# Side-chain replacements in a minibinder against an NlpE C-terminal OB domain-containing protein

The target was an NlpE C-terminal OB domain-containing protein from Cytophagales.

Target sequence: MNKLFYALLLIGLFSACHEREIHCDEGEGQRFEVKNQEGWVFFDDRFDTYVVRHHVEGTIDSFRTYIICNVTNELKDEEQSILFSGEAQPLKKKHQPSMLIAGEEFFVISLREVMLAPHEQQI

Starting minibinder: SRRLRRLIRRLKRKVARTLRVAYRTYREARREGVSEETLERALDFIQGHERGVFGNPGVTPKQLRFAIWFLVNAIKFLRLQIEQARARRQ

Folding the sequences together gives this model.
Amino acid sequence: MNKLFYALLLIGLFSACHEREIHCDEGEGQRFEVKNQEGWVFFDDRFDTYVVRHHVEGTIDSFRTYIICNVTNELKDEEQSILFSGEAQPLKKKHQPSMLIAGEEFFVISLREVMLAPHEQQI
Amino acid sequence: SRRLRRLIRRLKRKVARTLRVAYRTYREARREGVSEETLERALDFIQGHERGVFGNPGVTPKQLRFAIWFLVNAIKFLRLQIEQARARRQ
Repeated sequence: MNKLFYALLLIGLFSACHEREIHCDEGEGQRFEVKNQEGWVFFDDRFDTYVVRHHVEGTIDSFRTYIICNVTNELKDEEQSILFSGEAQPLKKKHQPSMLIAGEEFFVISLREVMLAPHEQQI
Repeated sequence: SRRLRRLIRRLKRKVARTLRVAYRTYREARREGVSEETLERALDFIQGHERGVFGNPGVTPKQLRFAIWFLVNAIKFLRLQIEQARARRQ
């Protein structure tokens, strides 16, 4: 009797412990497509996962930080420039950090296509 | 470590080269008639990253790579402003 009760409790605790990552459903508002955009991939301690940061063309200091909800092993080589495509959505306000770069906006993205893009070609 | 110090020196040289391109592009933007407000914001941005690298004895490779990335974006921004200024004169 007591062993069955503890087993059910362990199953519940185990399930709760597996929900530590930002999931693709952590966005809100209108979904949109990102096609063949340049960005810098890095591990962001604010979200405890990998993001890609995109500089908004035509601005000096507007940046979009896309939290990658479907991280692959290839993306874990931090500090690399990529060309990326996927479906994105604004990050829910409750998940936005209190410390940000001026002009930074946050999104969740499910990546479909990724290519390495040498950042030195940009100058 | 020795390898880390060599990496930092290499990255600092790359920052310096990128800064030279950024300042050259800034001067070209001024010559092409890009607005004074835009020029001021771009200069402040470039100088801020320069200070963040060379005014920081504890700068890390991650910070240096970020500085390069930001400066390349500033160069691209200024080049777009130059193209727009030239188009307005055509």

All structures and effects on binding described here were computed, and none was measured experimentally.

## 1. F70L and V72A

With F70L and V72A, the interface was predicted to be less stable than in the parent (the best design so far, here the starting sequence). In the binder's third helix, F70 had packed against target F63 and I101, and V72 against target I123. The design had no reliable bound model. Smaller side chains may have left these hydrophobic patches underfilled, though neither replacement could be blamed individually.

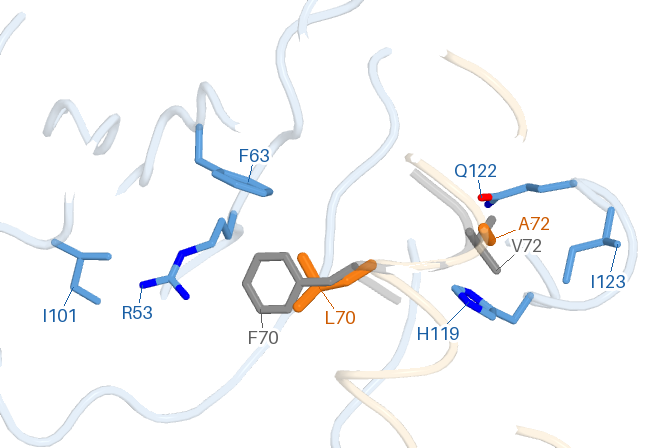
F70L and V72A near target F63, I101 and I123, with old side chains in gray, new ones in orange and target residues in blue. Each close-up shows one of several predicted models, with close polar atoms joined by dashes; the discussion ignores those that don't recur across predictions.

## 2. F66M and F70R

For complex formation, the computed consequence of F66M and F70R was a gain. Binder F66 had rested on target W40 and F42, whereas methionine lay against W40 and R53. Binder R70 gave up the contact with target I101, kept F63 and hydrogen-bonded to the backbone of D61. Arginine combines a stem that can pack with a tip that donates hydrogen bonds, which may have suited this site, although the credit belonged to the pair. This design became the parent.

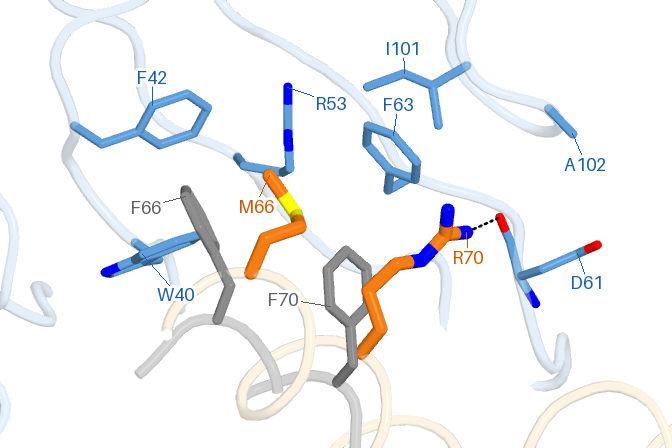
F66M and F70R with target W40, F42, R53, D61, F63 and I101.

## 3. A42Y and F77N

If tested, the design with A42Y and F77N would be expected to fall far behind the parent. Binder A42, in the second helix, had only grazed target I60, while F77, in the third, had covered the target loop of G58, T59 and I60. No convincing complex emerged. Tyrosine may have crowded the loop, or the small, polar asparagine may have left it uncovered.

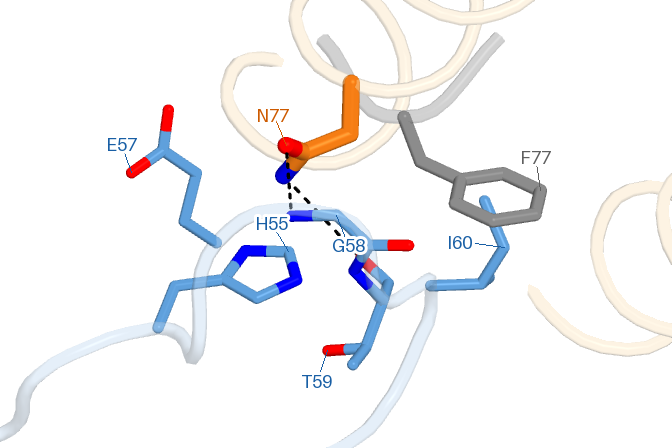
F77N beside target G58, T59 and I60.

## 4. T18F

The modeled interface was less stable after T18F. In the binder's first helix, threonine had touched target I123, and phenylalanine reached E120 as well. Binder K14 gained a salt bridge to target E120, and binder M66 met target F42. However, binder V21 lost target I123, and binder R70 lost its hydrogen bond to the target D61 backbone. The bulky ring may have shifted the binder, trading useful contacts for poorer ones.

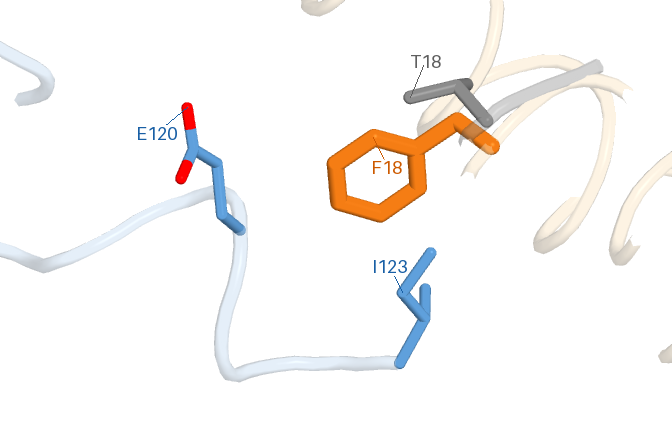
T18F beside target E120 and I123.

## 5. G52A

G52A brought a large predicted loss in complex formation. Binder G52, in the second helix, had made no persistent contact with the target, yet the alanine design could not be placed with confidence. The contacts did not explain this result.

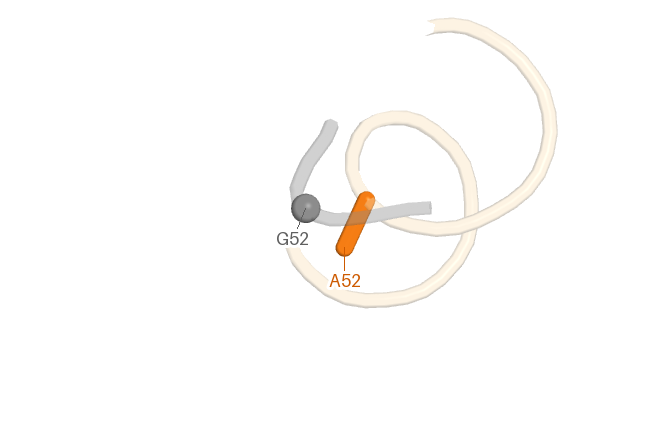
G52A, with no target residue near enough to be drawn.

## 6. K62Q

In a binding test, K62Q would be expected to finish far ahead of the parent. In the binder's third helix, lysine had packed on target F42, formed a salt bridge with D45 and hydrogen-bonded to the backbone of F43. Glutamine kept only the hydrogen bond. Meanwhile, binder M66 and W69 both gained contact with target F42, and binder R65 left target W40 and gained a salt bridge to E78. The shorter, neutral side chain may have let its neighbors settle more favorably, outweighing the lost charge pair. This design became the parent.

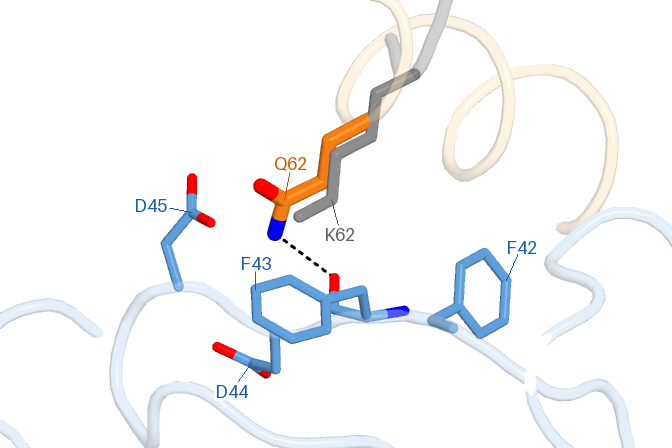
K62Q with target F42, F43 and D45.

## 7. W69V and F77L

Together, W69V and F77L made the predicted interface far less stable. Binder W69 had lain across the target's strands, touching W40, F42, R53, H54, H55 and F63, while binder F77 had covered the target's G58–I60 loop. No dependable binding arrangement was found. Both replacements kept hydrophobic character but removed a broad, flat ring, suggesting that shape mattered at one or both sites.

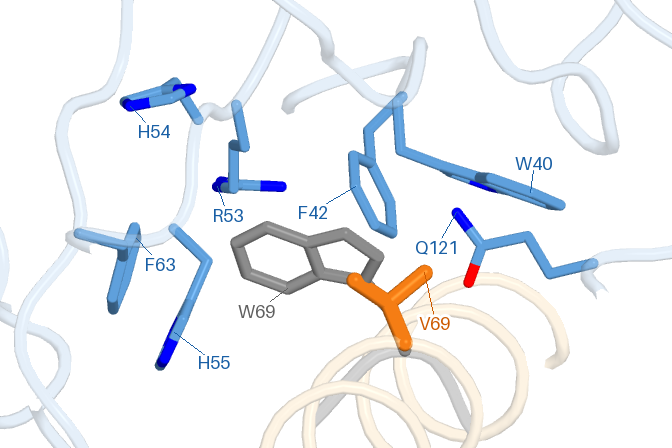
W69V, overlaid on the parent's pose, with target W40, F42, R53, H54, H55 and F63.

## 8. R10E and K76M

The computed effect of R10E and K76M on association was a large loss. Binder R10, in the first helix, had formed a salt bridge with target E79, and binder K76, in the third, had brushed target E38 and Q122. The design's placement was uncertain. Each replacement removed a positive charge near a target glutamate, and R10E added a negative one, so poorer charge matching was a plausible cause.

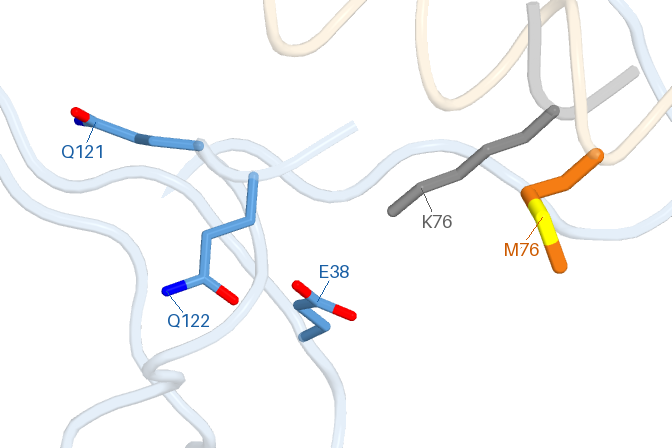
K76M near target E38, Q121 and Q122.

## 9. I75P

If assayed, I75P would be expected to come out about level with the parent, which was retained. Binder I75 had made slight contact with target I123, and proline made no lasting contact. Elsewhere, binder I68 met target W40, the binder W69 backbone hydrogen-bonded to target H55, and binder N73 hydrogen-bonded to the target T59 backbone. Binder R70 stopped packing on target D61. Proline usually strains a helix, but here these adjustments may have offset any cost.

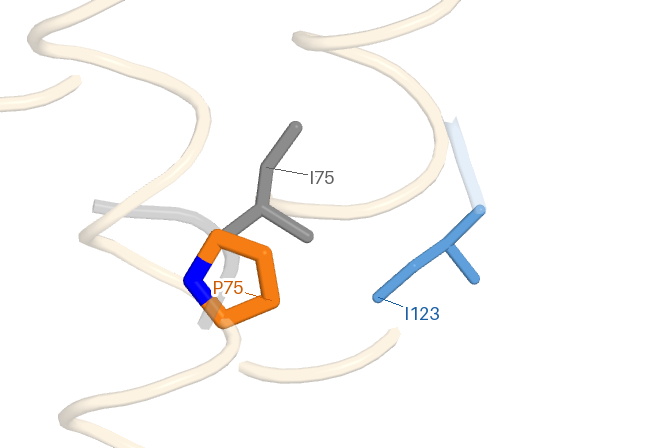
I75P beside target I123.

## 10. F77L

With F77L alone, the computed interface was far less stable. The binder's phenylalanine had packed against target G58, T59 and I60, and with leucine no trustworthy complex was obtained. A flat ring can lie closely over the exposed backbone around a glycine, a fit that branched leucine probably could not reproduce. This replacement could by itself have accounted for the loss in design 7.

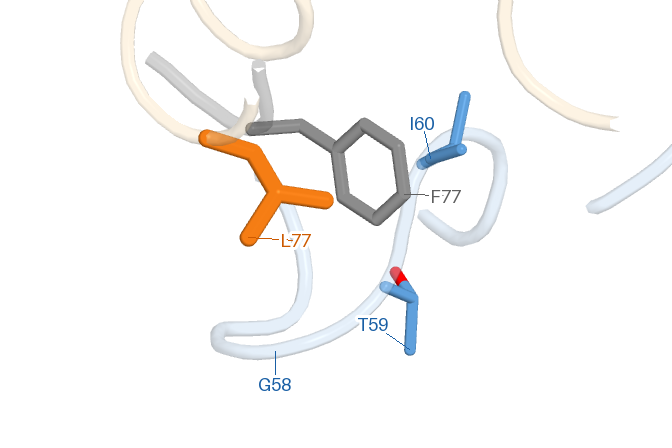
F77L against target G58, T59 and I60.

## 11. W69E and R70K

For W69E and R70K, the predicted consequence was a large loss in binding. Binder W69 had covered the aromatic-rich target surface around W40 and F63. Binder R70 had packed on target D61 and F63 and hydrogen-bonded to the backbones of D61 and A102. No credible bound model remained. Glutamate would be costly to bury, and lysine lacks arginine's forked hydrogen-bonding tip, so either replacement could have been responsible.

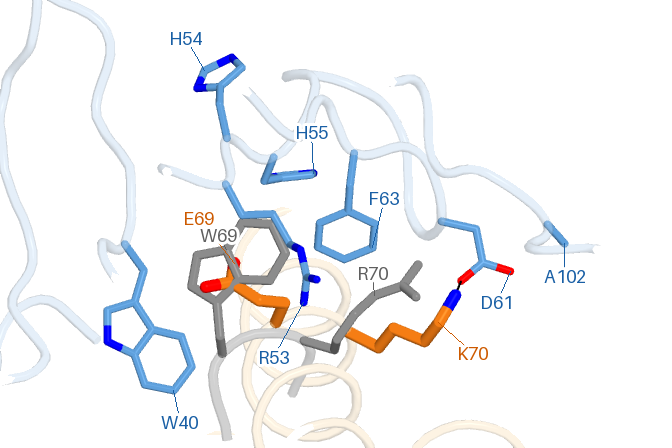
W69E and R70K with target W40, R53, H55, D61, F63 and A102.

## 12. A42E

In an experiment, A42E would be expected to trail the parent by a wide margin. Binder A42 had sat just within reach of target I60, and the glutamate design had no well-defined position on the target. Both the added bulk and a charge beside a hydrophobic side chain may have been unfavorable.

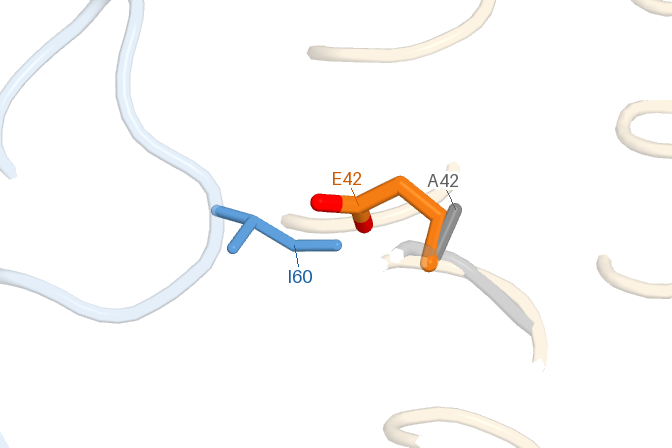
A42E, overlaid on the parent's pose, beside target I60.

## 13. R65E

R65E lowered the predicted stability of the interface. In the binder's third helix, arginine had packed against target F42, E78 and E79 and formed salt bridges with both glutamates. The new glutamate touched only target E79, bringing like charges together. Exchanging attraction for repulsion at this acidic patch was the likely cause.

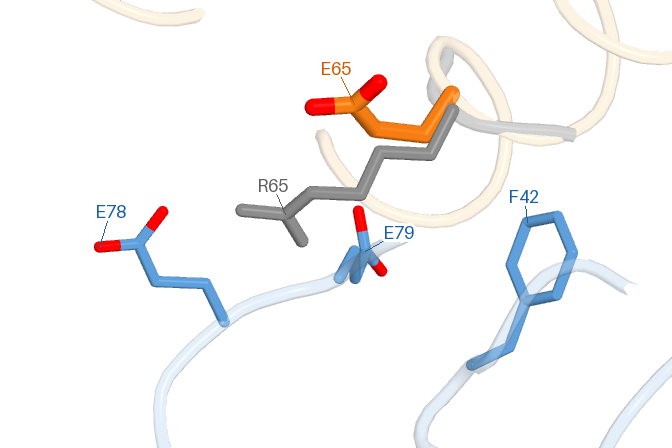
R65E with target F42, E78 and E79.

## 14. F45M and F77L

The modeled result of F45M and F77L was a large loss in complex formation. Binder F45, in the second helix, had packed on target I60 and D61, adjoining the stretch covered by binder F77. The calculation did not settle on a reliable complex. Because F77L had been so damaging alone, this design revealed little about whether flexible methionine could stand in for the ring at binder position 45.

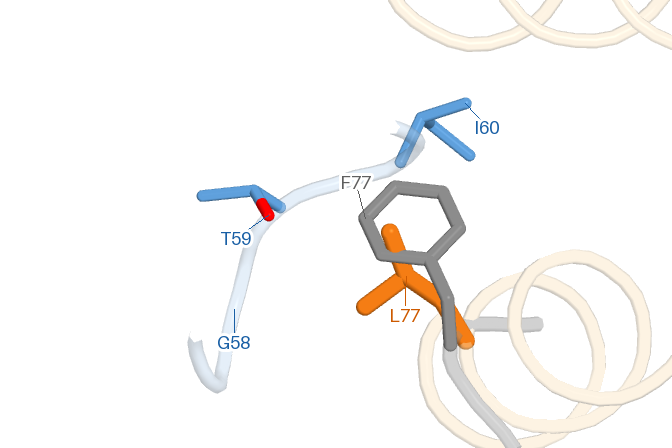
F77L beside the target loop of G58, T59 and I60.

## 15. L11Q and N73L

If tested, the combination of L11Q and N73L would be expected to rank far below the parent. Binder L11, in the first helix, had lightly touched target E79, and binder N73, in the third, had packed on target H55. The bound arrangement became uncertain. Leucine may have fitted poorly beside the polar histidine, or glutamine may have disturbed the binder's own packing, but the two effects were not separated.

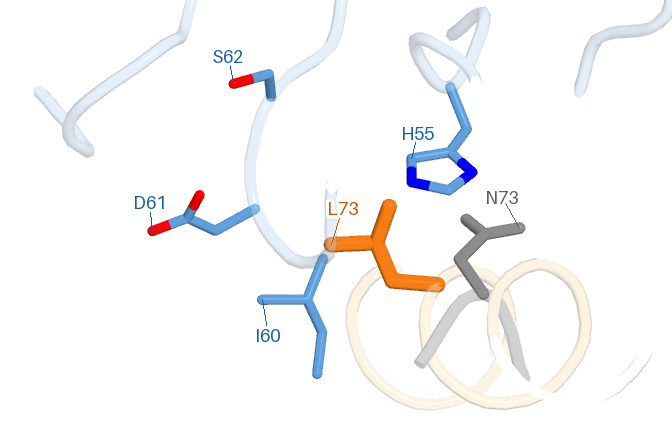
N73L near target H55, I60, D61 and S62.

## 16. I75V and F77L

After I75V and F77L, the interface was predicted to be far less stable, and no convincing complex was found. Binder I75 had only skimmed target I123, and even proline had been tolerated in its place. Removing binder F77 from the target's G58–I60 loop was therefore the likelier cause, consistent with design 10.

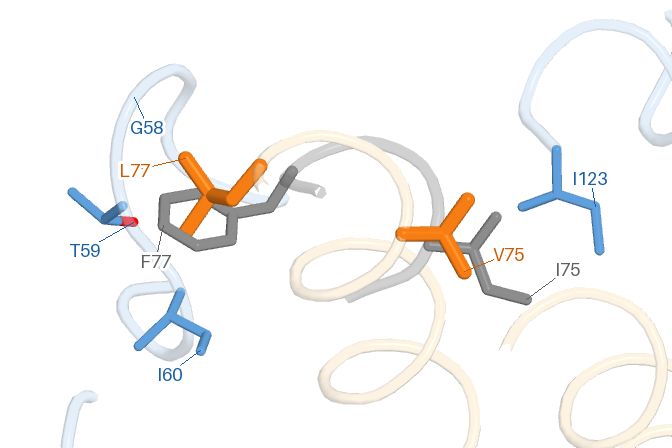
I75V and F77L with target G58, T59, I60 and I123.

## 17. A42M

A42M produced a large computed loss in association. In place of the binder alanine's light touch on target I60, methionine gave no dependable bound structure. Since methionine is uncharged and hydrophobic, charge alone could not explain the losses at this position. Methionine, glutamate and tyrosine (the last tried only with F77N) are all larger than alanine, which suggested a shortage of room.

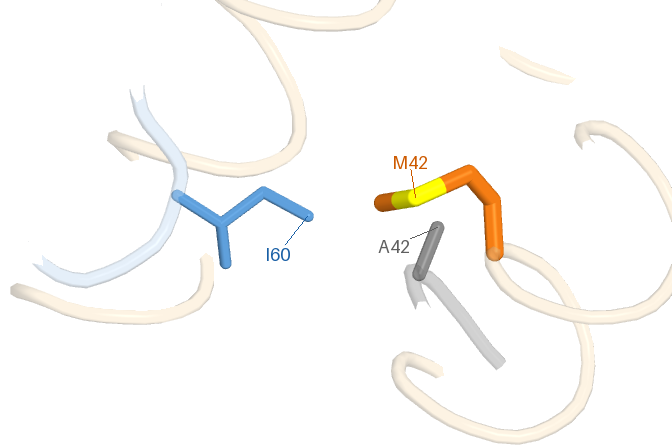
A42M beside target I60.

## 18. G52A and W69F

On testing, the design with G52A and W69F would be expected to come out ahead of the parent. Binder A52, like glycine, made no lasting target contact. Binder F69 kept tryptophan's contacts with target W40, F42, R53 and F63 but gave up H54 and H55. Binder I68 gained target W40, while binder Q62 lost its hydrogen bond to the target F43 backbone and binder R70 stopped packing on target D61.

The smaller ring may have preserved the essential aromatic packing while letting the helix reseat. G52A alone had fared badly in an earlier parent, so its effect apparently depended on context, and neither replacement could be credited separately. Both were kept.

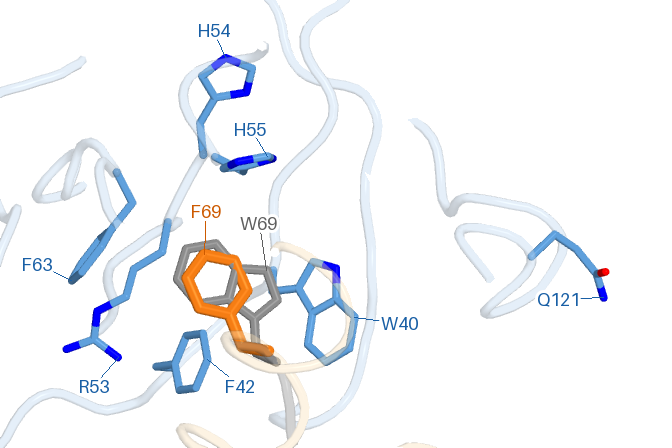
W69F with target W40, F42, R53, H54, H55 and F63.

## The final design and the target's preferences

Design 18 was the best overall. It carried G52A, K62Q, F66M, W69F and F70R, had a confidently modeled interface and was predicted to bind far better than the starting minibinder.

Final sequence: SRRLRRLIRRLKRKVARTLRVAYRTYREARREGVSEETLERALDFIQGHERAVFGNPGVTPQQLRMAIFRLVNAIKFLRLQIEQARARRQ

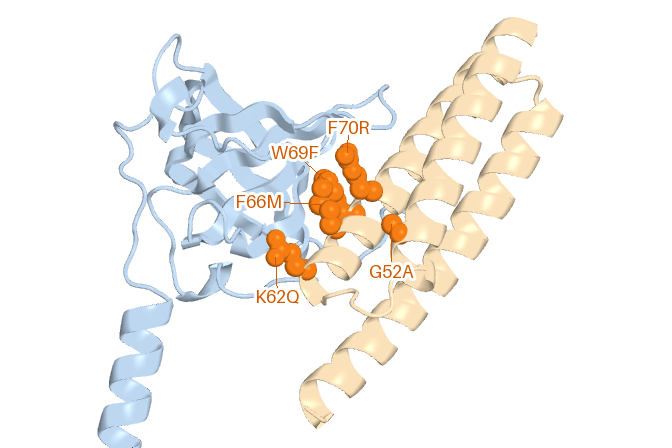
The final complex, with the target in pale blue, the binder in pale orange and side chains that differ from the start as orange spheres.

The predictions favored an interface carried mainly by the binder's third helix, with an aromatic ring at position 69 over target W40, F42, R53 and F63, and phenylalanine at 77 over the target's G58–I60 loop. Binder F45 packed on target I60 and D61, and a small alanine was preferred at binder position 42. Binder M66 against target R53 and binder R70, bonded to the target backbone at D61 and A102, were favored as a pair.

Positive charge suited the target's glutamates, most clearly binder R65 at target E78 and E79, with binder R10 and K76 also bridging to target E79 and E38. At binder position 62, however, neutral glutamine was favored over lysine despite the lost salt bridge. The predictions argued against leucine at binder position 77, larger side chains at 42, phenylalanine at 18 and negative charge facing the target's acidic patch.